# Mutating a nanobody against KefF

The target is the glutathione-regulated potassium-efflux system ancillary protein KefF from Pseudomonadota.

Target sequence: MHALIVVAHHQPRSLTHSVATQIAEGLTQAEPANTCEIADLYAQGFQPVFGAADFAVHHREALPPADVQAEHARIDRADALVLVFPVYWWSMPALLKGWIDRVFSNGWAFDYGSDQKHIKKLQRLRVHLVGLGGADAGAFQRHGYAAAMKAQIEHGIFDYSGATVQSSTLLLESESSDPQGHLQTAYKIGVRIFPVPGGSEPAREGTRAVELIAS

Starting nanobody, numbered sequentially rather than by an antibody scheme: DVQLVESGGGLVQPGGSLRLSCAASGRTSDIDIMGWFRQAPGKEREFIGAIYLPIGSTYYALSEKGRFTISRDNSKNTLYLQMNSLRPEDTAVYYCAAYIVIVETGKSIEYWGQGTLVTVSS

The predicted pose of the binder on its target:
């Protein structure tokens, strides 16, 4: 099985990158035949700004630009998509959100228009979300930020496209003195990305951010 | 190298149907996307639709969905365009294209066939 791990952080030595590396370690330790690719959107110089070419794709007037075609090829070869990112303003950082805007396009992620019916196209894709935030769990609960993220990201992006979010984890208080707890959690996420050979499907969604990130 | 050869063009009456073929040879296992385009006299080349070869997902231009269907041979070396309910406005040279995506650079290599003429006229 093959996983695409997308990382969206400007520093290659960040905790975000370390979390991504631990996820990769966990998935290969669980089954040595598993493979992964870490896609670092900052290092790639991915251009996040939705423009005229992307608008033409949305209206089904053109084939996606070559950079979007490349991302489609990466995802089409993967069995699981793992997004690892710092939480900025209670959401995805701009680079990752721009990647979603351009990559999860009409005609590839979903099909809408010809008969006015919405067709989901990503049912084969398993998704894992791993966000890192400095705030505590109380801050996320008191103002409904966790629920808003779930509605916008899990429902609004992935469910809309037919992809199943298998787990969603917030690693909160990420600037605390215990990065080892977050790295151990990242490793366990990696171990559980794919089904154990000869075992039952481990696809239990409902990992709560508050409960998973308590160090 | 990829070589593409279109066939199946010809004269057809309005309301008729036609199936175009595109035979691919060379580095066919490296192809990520195949598509159909057309160019009417004095007009720019127009996108019709494409197929993402790894998973076989199809993507159509909005104006052509419902009349045109893209499919492939089980060998994955031949792409088809089934055209139904043809109109005089569909008269064009039809081109097959193939794309080899270079993931590391975010670029793609484009290959084009020579085209096949479709004429819709009574």
């Amino acid at each position: 099985m093959h996983a695409l791990i997308v990382v969206a952080h400007h520093q290659p030595r960040s905790l975000t990158h370390s979390v991504a590396t631990q996820i990769a370690e966990g998935l290969t330790q669980a089954e040595p035949a598993n493979t992964c690719e870490i896609a670092d959107l900052y290092a790639q110089g991915f251009q996040p700004v939705f423009g005229a070419a992307d608008f033409a794709v949305h209206h089904r007037e053109a084939l996606p630009p070559a950079d979007v075609q490349a991302e489609h090829a990466r995802i089409d070869r993967a069995d699981a998509l793992v997004l690892v990112f710092p939480v900025y303003w209670w959401s995805m950082p701009a680079l990752l959100k721009g990647w979603i805007d351009r990559v999860f396009s009409n005609g590839w992620a979903f099909d809408y228009g010809s008969d006015q019916k919405h067709i989901k196209k990503l049912q084969r894709l398993r998704v894992h979300l791993v966000g890192l935030g400095g705030a505590d769990a109380g801050a996320f609960q008191r103002h409904g930020y966790a629920a808003a993220m779930k509605a916008q990201i899990e429902h609004g992006i992935f469910d809309y496209s037919g992809a199943t979010v298998q787990s969603s984890t917030l690693l909160l208080e990420s600037e605390s003195s215990d990065p080892q707890g977050h790295l151990q959690t990242a490793y366990k996420i990696g171990v559980r990305i794919f089904p154990v050979p000869g075992g039952s499907e481990p696809a239990r969604e409902g990992t709560r951010a508050v409960e998973l990130i308590a160090s | 190298d990829v070589q593409l050869v279109e066939s199946g063009g010809g004269l057809v009456q309005p309301g008729g149907s036609l199936r175009l073929s595109c035979a691919a040879s060379g580095r066919t296992s490296d192809i990520d996307i195949m598509g159909w385009f057309r160019q009417a006299p004095g007009k720019e080349r127009e996108f019709i639709g494409a197929i993402y070869l790894p998973i076989g997902s199809t993507y159509y231009a909005l104006s052509e969905k419902g009349r045109f269907t893209i499919s492939r041979d089980n060998s994955k070396n031949t792409l088809y365009l089934q055209m139904n309910s043809l109109r005089p406005e569909d008269t064009a040279v039809y081109y097959c294209a193939a794309y080899i995506v270079i993931v590391e650079t975010g670029k793609s290599i484009e290959y084009w066939g020579q085209g096949t003429l479709v004429t819709v006229s009574s």

All structures and effects on binding here are a prediction model's estimates, presumably reasonable but never measured.

## CDR3 and CDR2 along the target's A66–R77 helix

The V101M/V103Q mutant is predicted to bind far less strongly than the starting design. In the original CDR3, V101 rests against target Q69 and A70, and V103 against target R74. With both valines replaced by longer, flexible side chains, the binder cannot be placed reliably. Compact residues may suit this helix, but neither mutation is tested alone.

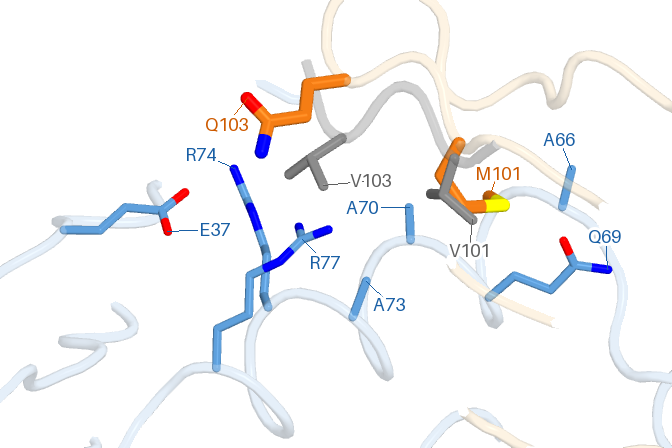
V101M and V103Q overlaid on the earlier pose near target Q69, A70 and R74, with old side chains gray, new ones orange and target residues blue. The close-ups each come from a single predicted structure, whose polar contacts are dashed; a bond that most other predictions lack is treated as absent in the text.

In the I55S/Y99R/V103I mutant, predicted recognition of the target is poorer. Binder R99 adds hydrogen bonds to target Q69 and the P64 backbone, and I103 adds packing against target A70 and A73. However, S55 gives up most of the isoleucine's contact with target D76 and R124, and hydrogen bonds disappear from binder L62 to target R60 and from binder S108 to target Q69. The losses may outweigh the gains.

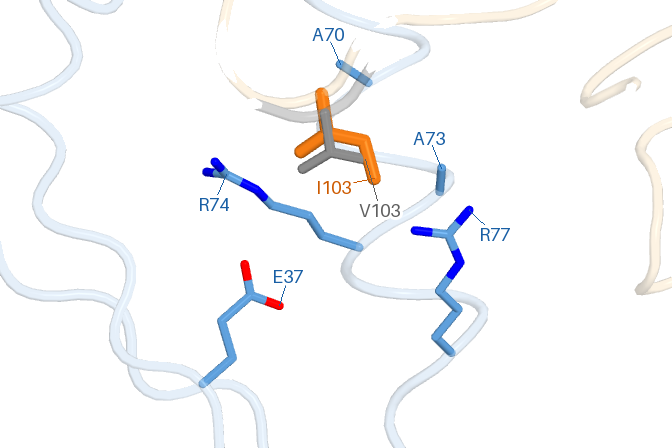
V103I beside target A70, A73 and R74.

When introduced together, I33V, Y59W and S108V severely impair predicted binding. In the starting binder, I33 lies against target L63 and Q69, Y59 hydrogen-bonds to the backbone of target V57 and A62, and S108 hydrogen-bonds to target Q69. The mutant has no dependable pose to show which change matters.

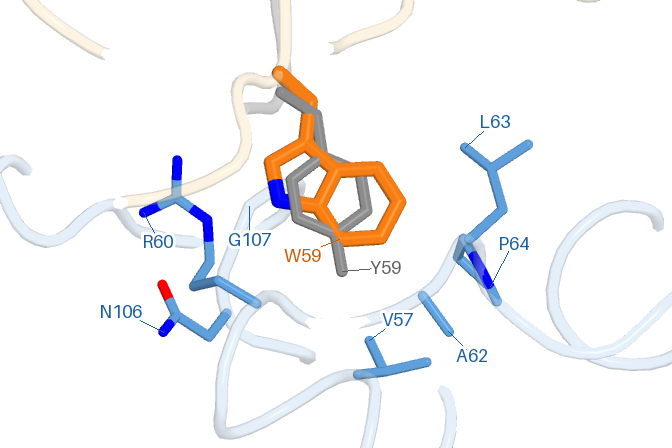
Y59W among target V57, R60, A62 and L63.

If Y52F, S57R and V103L are made, the binder is expected to bind about equally well. Binder F52 still meets target W108 but loses the tyrosine's packing and hydrogen bond with target H72. Binder R57 forms a salt bridge with target D76 while approaching the like charge of target R124, and L103 adds contact with target A70. These effects may cancel, and the starting design is kept.

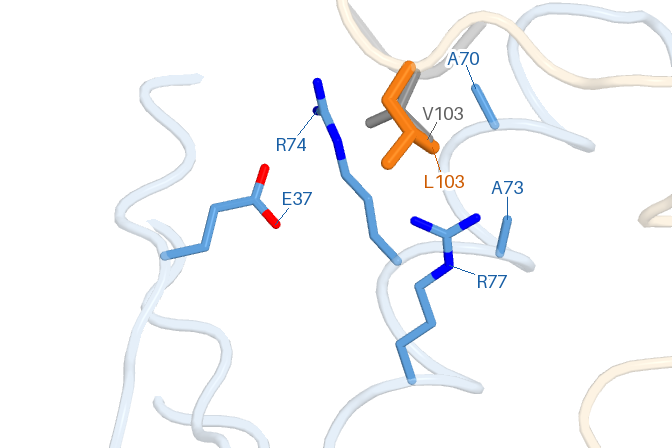
V103L beside target A70, A73 and R74.

With I55S and S108N, predicted affinity increases. Binder N108 keeps the hydrogen bond to target Q69, and its longer amide side chain also reaches target A66. Binder S55 only grazes target D76, and the salt bridge from binder D32 to target R77 is lost. The A66 contact is a plausible source of the gain, though the mutations are not separated. Both are carried forward in the best design so far.

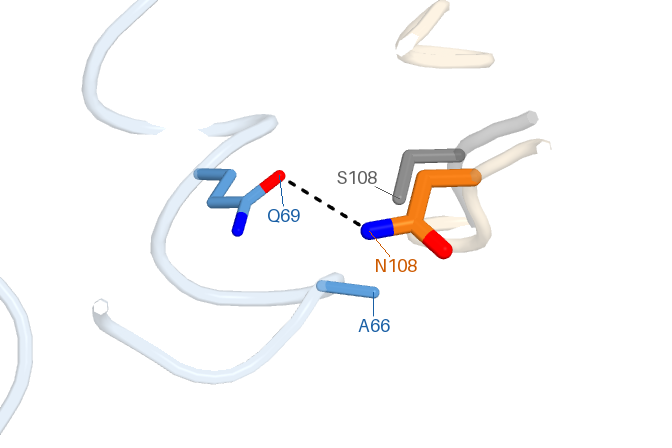
S108N beside target A66 and Q69.

The S57Y/G106A mutant is computed to bind much less strongly than the best design so far. Binder Y57 still hydrogen-bonds to target K121, through that residue's backbone. Binder A106 touches target D67 but lacks the glycine's backbone-to-backbone hydrogen bond with it. That bond may help hold CDR3 against the helix, although the bulky Y57 could also contribute.

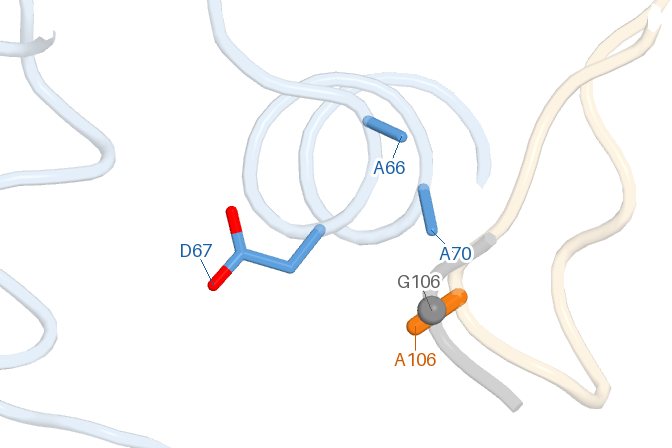
G106A beside target A66, D67 and A70.

## CDR2 and the target's loops around L63 and W108

In the Y59W/G106R mutant, modelled recognition is about unchanged, and neither mutation is kept. Binder W59 retains packing against target R60, L63 and G107 but loses the tyrosine's hydrogen bonds. Binder R106 preserves the backbone bond to target D67 and adds contacts with target Q44 and A70. Glycine is therefore not required for that bond, and the additions may offset the loss at position 59.

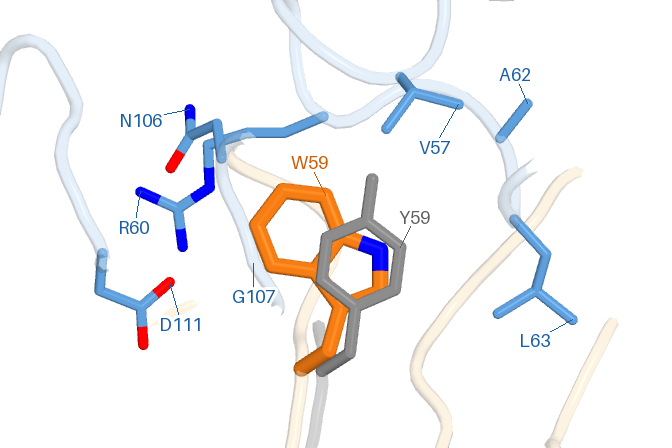
Y59W near target R60, L63 and G107.

Introducing Y59I and V103H has little effect on predicted binding, so the best design so far stands. Binder I59 leaves the target's V57–L63 stretch and sits against target G107 and W108. Binder H103 only brushes target R74, and binder I33 loses target L63. The contacts do not explain why these losses are tolerated.

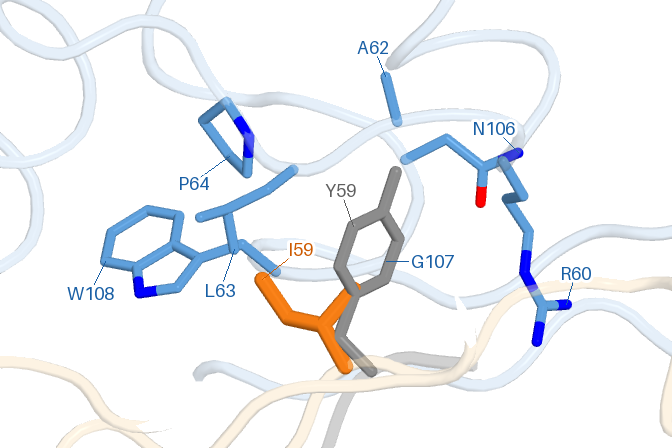
Y59I near target L63, G107 and W108.

If T58Q, Y59W and V103W are made, the binder is predicted to bind far worse. Beforehand, binder T58 hydrogen-bonds through its backbone to target K121, and V103 lies against target R74. Afterwards, no reliable pose emerges. Since Y59W is tolerated alongside G106R, the trouble may lie with Q58, the large W103 or the combination.

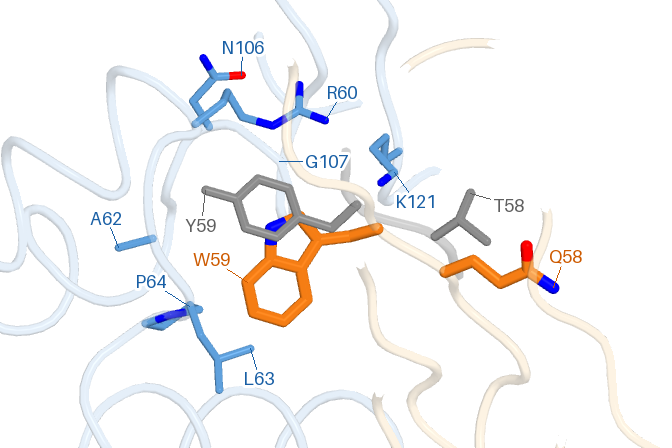
T58Q and Y59W near target R60, L63, G107 and K121.

With A50K, Y52R and V101I, expected affinity falls sharply. Binder A50 normally touches target L63, Y52 meets target H72 and W108, and V101 meets target Q69 and A70. The mutant's placement is uncertain, but two long, positive side chains probably fit poorly beside the leucine and aromatic rings.

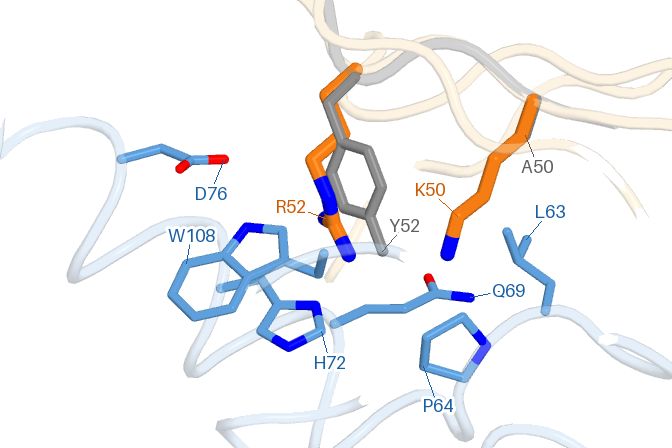
A50K and Y52R superimposed on the earlier pose near target L63, H72 and W108.

The Y52H/K107V mutant is predicted to bind far more weakly than the best design so far, and it yields no trustworthy pose. Binder K107 only skims target A66, whereas Y52 hydrogen-bonds to target H72 and lies against both H72 and W108. The smaller, more polar histidine ring is thus the likelier cause.

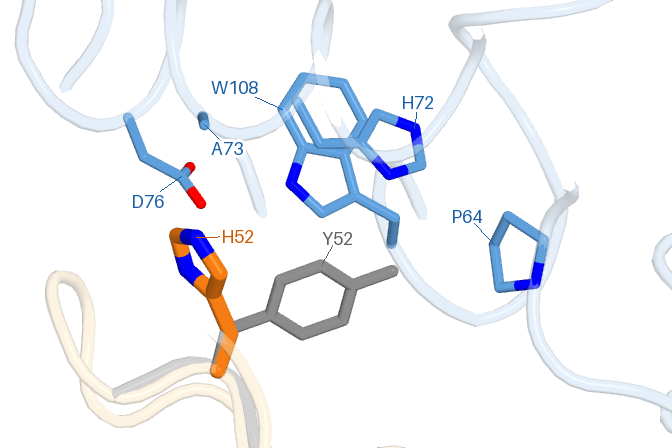
Y52H overlaid on the earlier pose beside target H72 and W108.

## The binder's loops around target L63 and Q69

In the S55G/N108R mutant, computed recognition is much poorer. Binder R108 keeps contact with target A66 and Q69 and adds a hydrogen bond to the target P64 backbone, while G55 makes no lasting contact. Elsewhere, binder I33 loses target L63, binder F47 loses target E61, and binder Y52 loses its bond to target H72. A larger residue at 108 or a more flexible CDR2 may shift the whole interface.

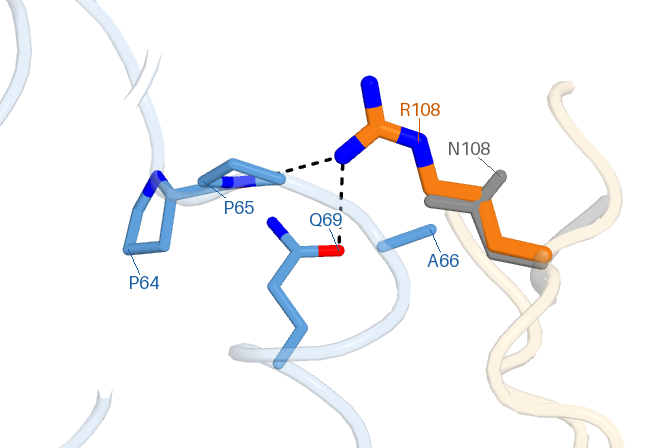
N108R beside target P64, A66 and Q69.

When introduced into this binder, Y59L and N108Y greatly impair modelled binding. Leucine cannot make the tyrosine's hydrogen bonds to the target V57 and A62 backbone, and a ring at 108 may crowd target A66 and Q69. Because the similar Y59I is tolerated in another mutant, suspicion leans toward N108Y, though there is no reliable pose to check.

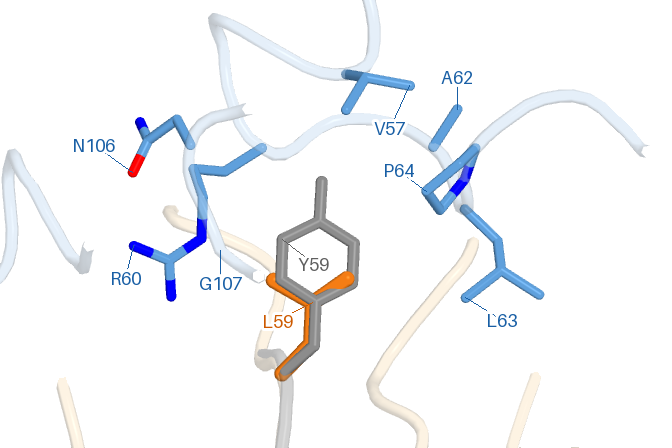
Y59L placed on the earlier pose among target V57, R60, A62 and L63.

If I33Y, G106N and N108P are made, the binder is expected to bind much worse. Binder Y33 still meets target L63 and Q69, but N106 loses the backbone bond to target D67, and P108 loses the hydrogen bond to target Q69. Binder Y52 also parts from target H72, and Y59 loses its bond to target V57. Replacing a flexible glycine and adding a rigid proline may reshape CDR3.

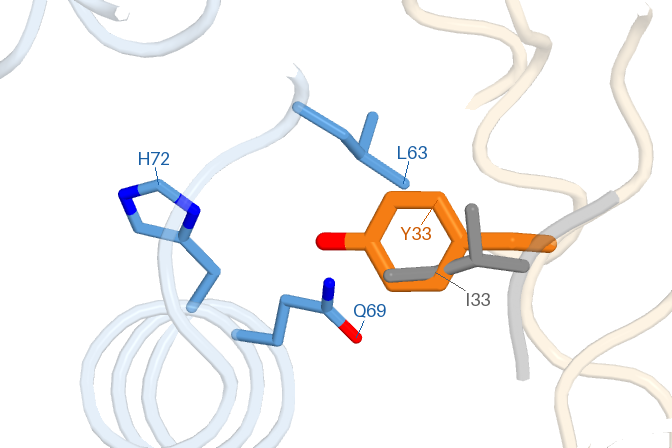
I33Y beside target L63, Q69 and H72.

With I33Q and Y59T, predicted affinity drops steeply. Binder Q33 keeps target Q69 but loses L63, and the short T59 reaches only target G107. Binder F37 picks up target L63, while binder Y52 loses its bond to target H72. Removing two large nonpolar surfaces from around L63 may account for the drop.

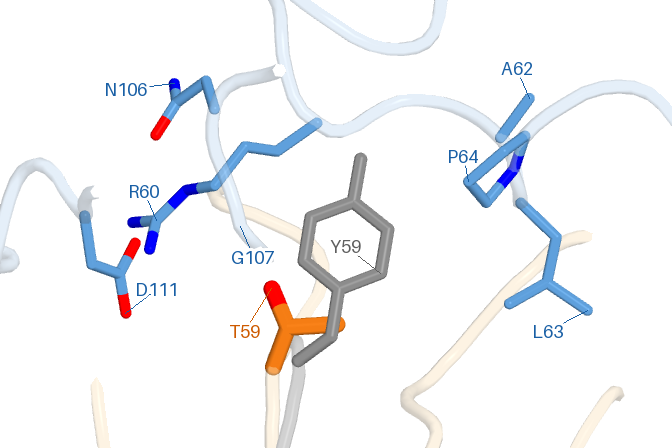
Y59T near target R60, L63 and G107.

The I33Y/Y52N mutant is modelled as binding less strongly than the best design so far. Binder Y33 now touches only target Q69, and N52 has no stable contact, presumably being too short to replace the ring against target H72 and W108. Binder Y59, though unchanged, loses its hydrogen bonds and its packing against target R60.

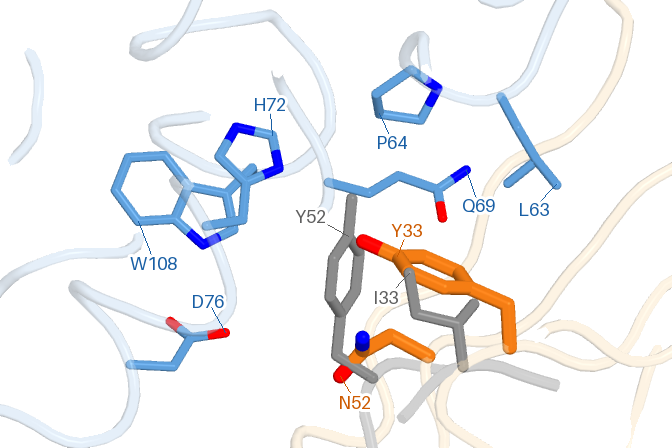
I33Y and Y52N near target L63, Q69, H72 and W108.

In the Y59F/Y99M/G106E mutant, predicted recognition is poorer. Binder F59 packs much as tyrosine does but has no hydroxyl for the target backbone. Binder M99 keeps target L63, which also trades binder I33 for F37. Binder E106 gains a hydrogen bond to target Q44, but it loses the backbone bond to target D67 and brings its negative charge near target E71. Both missing bonds and repulsion could contribute.

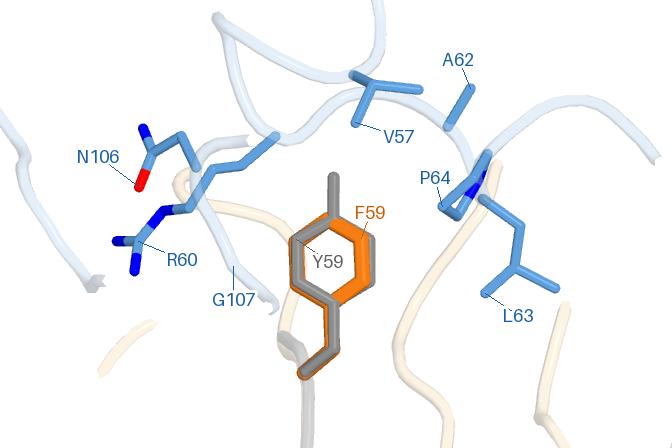
Y59F among target V57, R60, A62, L63 and P64.

## The edge of the interface at target D76 and R124

Introducing S55R, T105R and K107E improves predicted binding, and all three are kept. Where serine hardly reaches target D76, binder R55 forms a salt bridge with it, hydrogen-bonds to its backbone and lies against both D76 and target R124. These gains appear to outweigh the nearby positive charge of R124 and the lost hydrogen bond from binder S57 to target K121. Binder R105 makes no stable contact and E107 only grazes target A66, so R55 is the likeliest contributor, though it is not isolated.

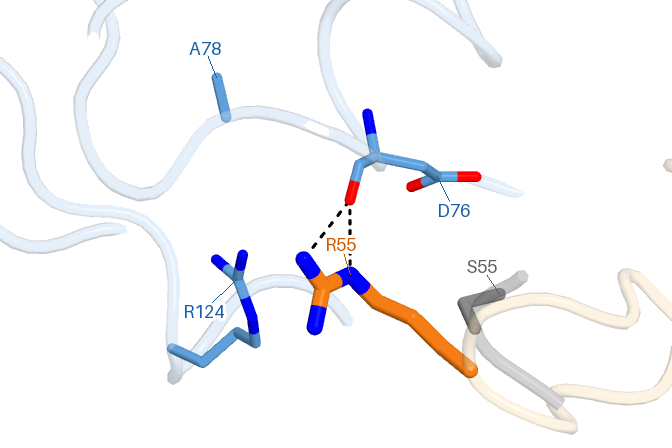
S55R beside target D76, A78 and R124.

## The whole interface

The best design overall differs from the start by I55R, T105R, K107E and S108N. It is predicted to bind better than the starting nanobody, with moderate confidence in the modelled interface.

Final sequence: DVQLVESGGGLVQPGGSLRLSCAASGRTSDIDIMGWFRQAPGKEREFIGAIYLPRGSTYYALSEKGRFTISRDNSKNTLYLQMNSLRPEDTAVYYCAAYIVIVERGENIEYWGQGTLVTVSS

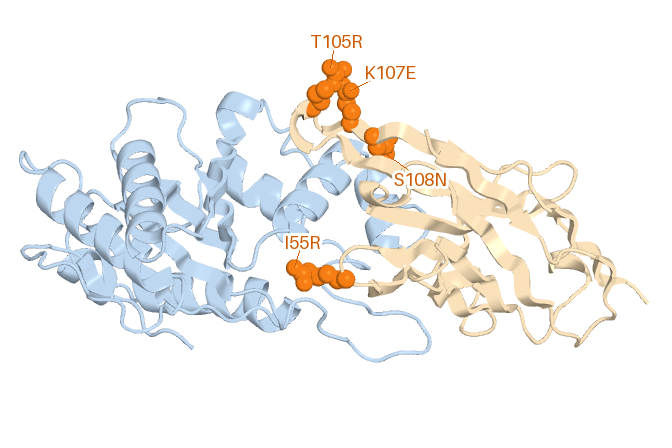
The final complex, with the target pale blue, the binder pale orange and side chains that differ from the start as orange spheres.

Because every mutant combines mutations, preferences at single positions are inferences. The predictions favor nonpolar surfaces around target L63, supplied by binder I33, F47, A50, Y59 and Y99. Tyrosine at 59 also bonds to the target backbone, although tryptophan and isoleucine are tolerated in some combinations. At binder position 52, they favor tyrosine or phenylalanine against target W108.

Along the target helix, the predictions favor keeping binder V101, a backbone at 106 that bonds to target D67, as with glycine or arginine, and a modest polar residue such as asparagine at 108 beside target A66 and Q69. Binder position 103 can accept valine, leucine or histidine, and arginine at 55 suits target D76.

They disfavor combinations that put charged or smaller polar residues at binder positions 50 and 52, strip nonpolar packing from 33 and 59 together, place a bulky residue or proline at 108, or break the backbone bond at 106.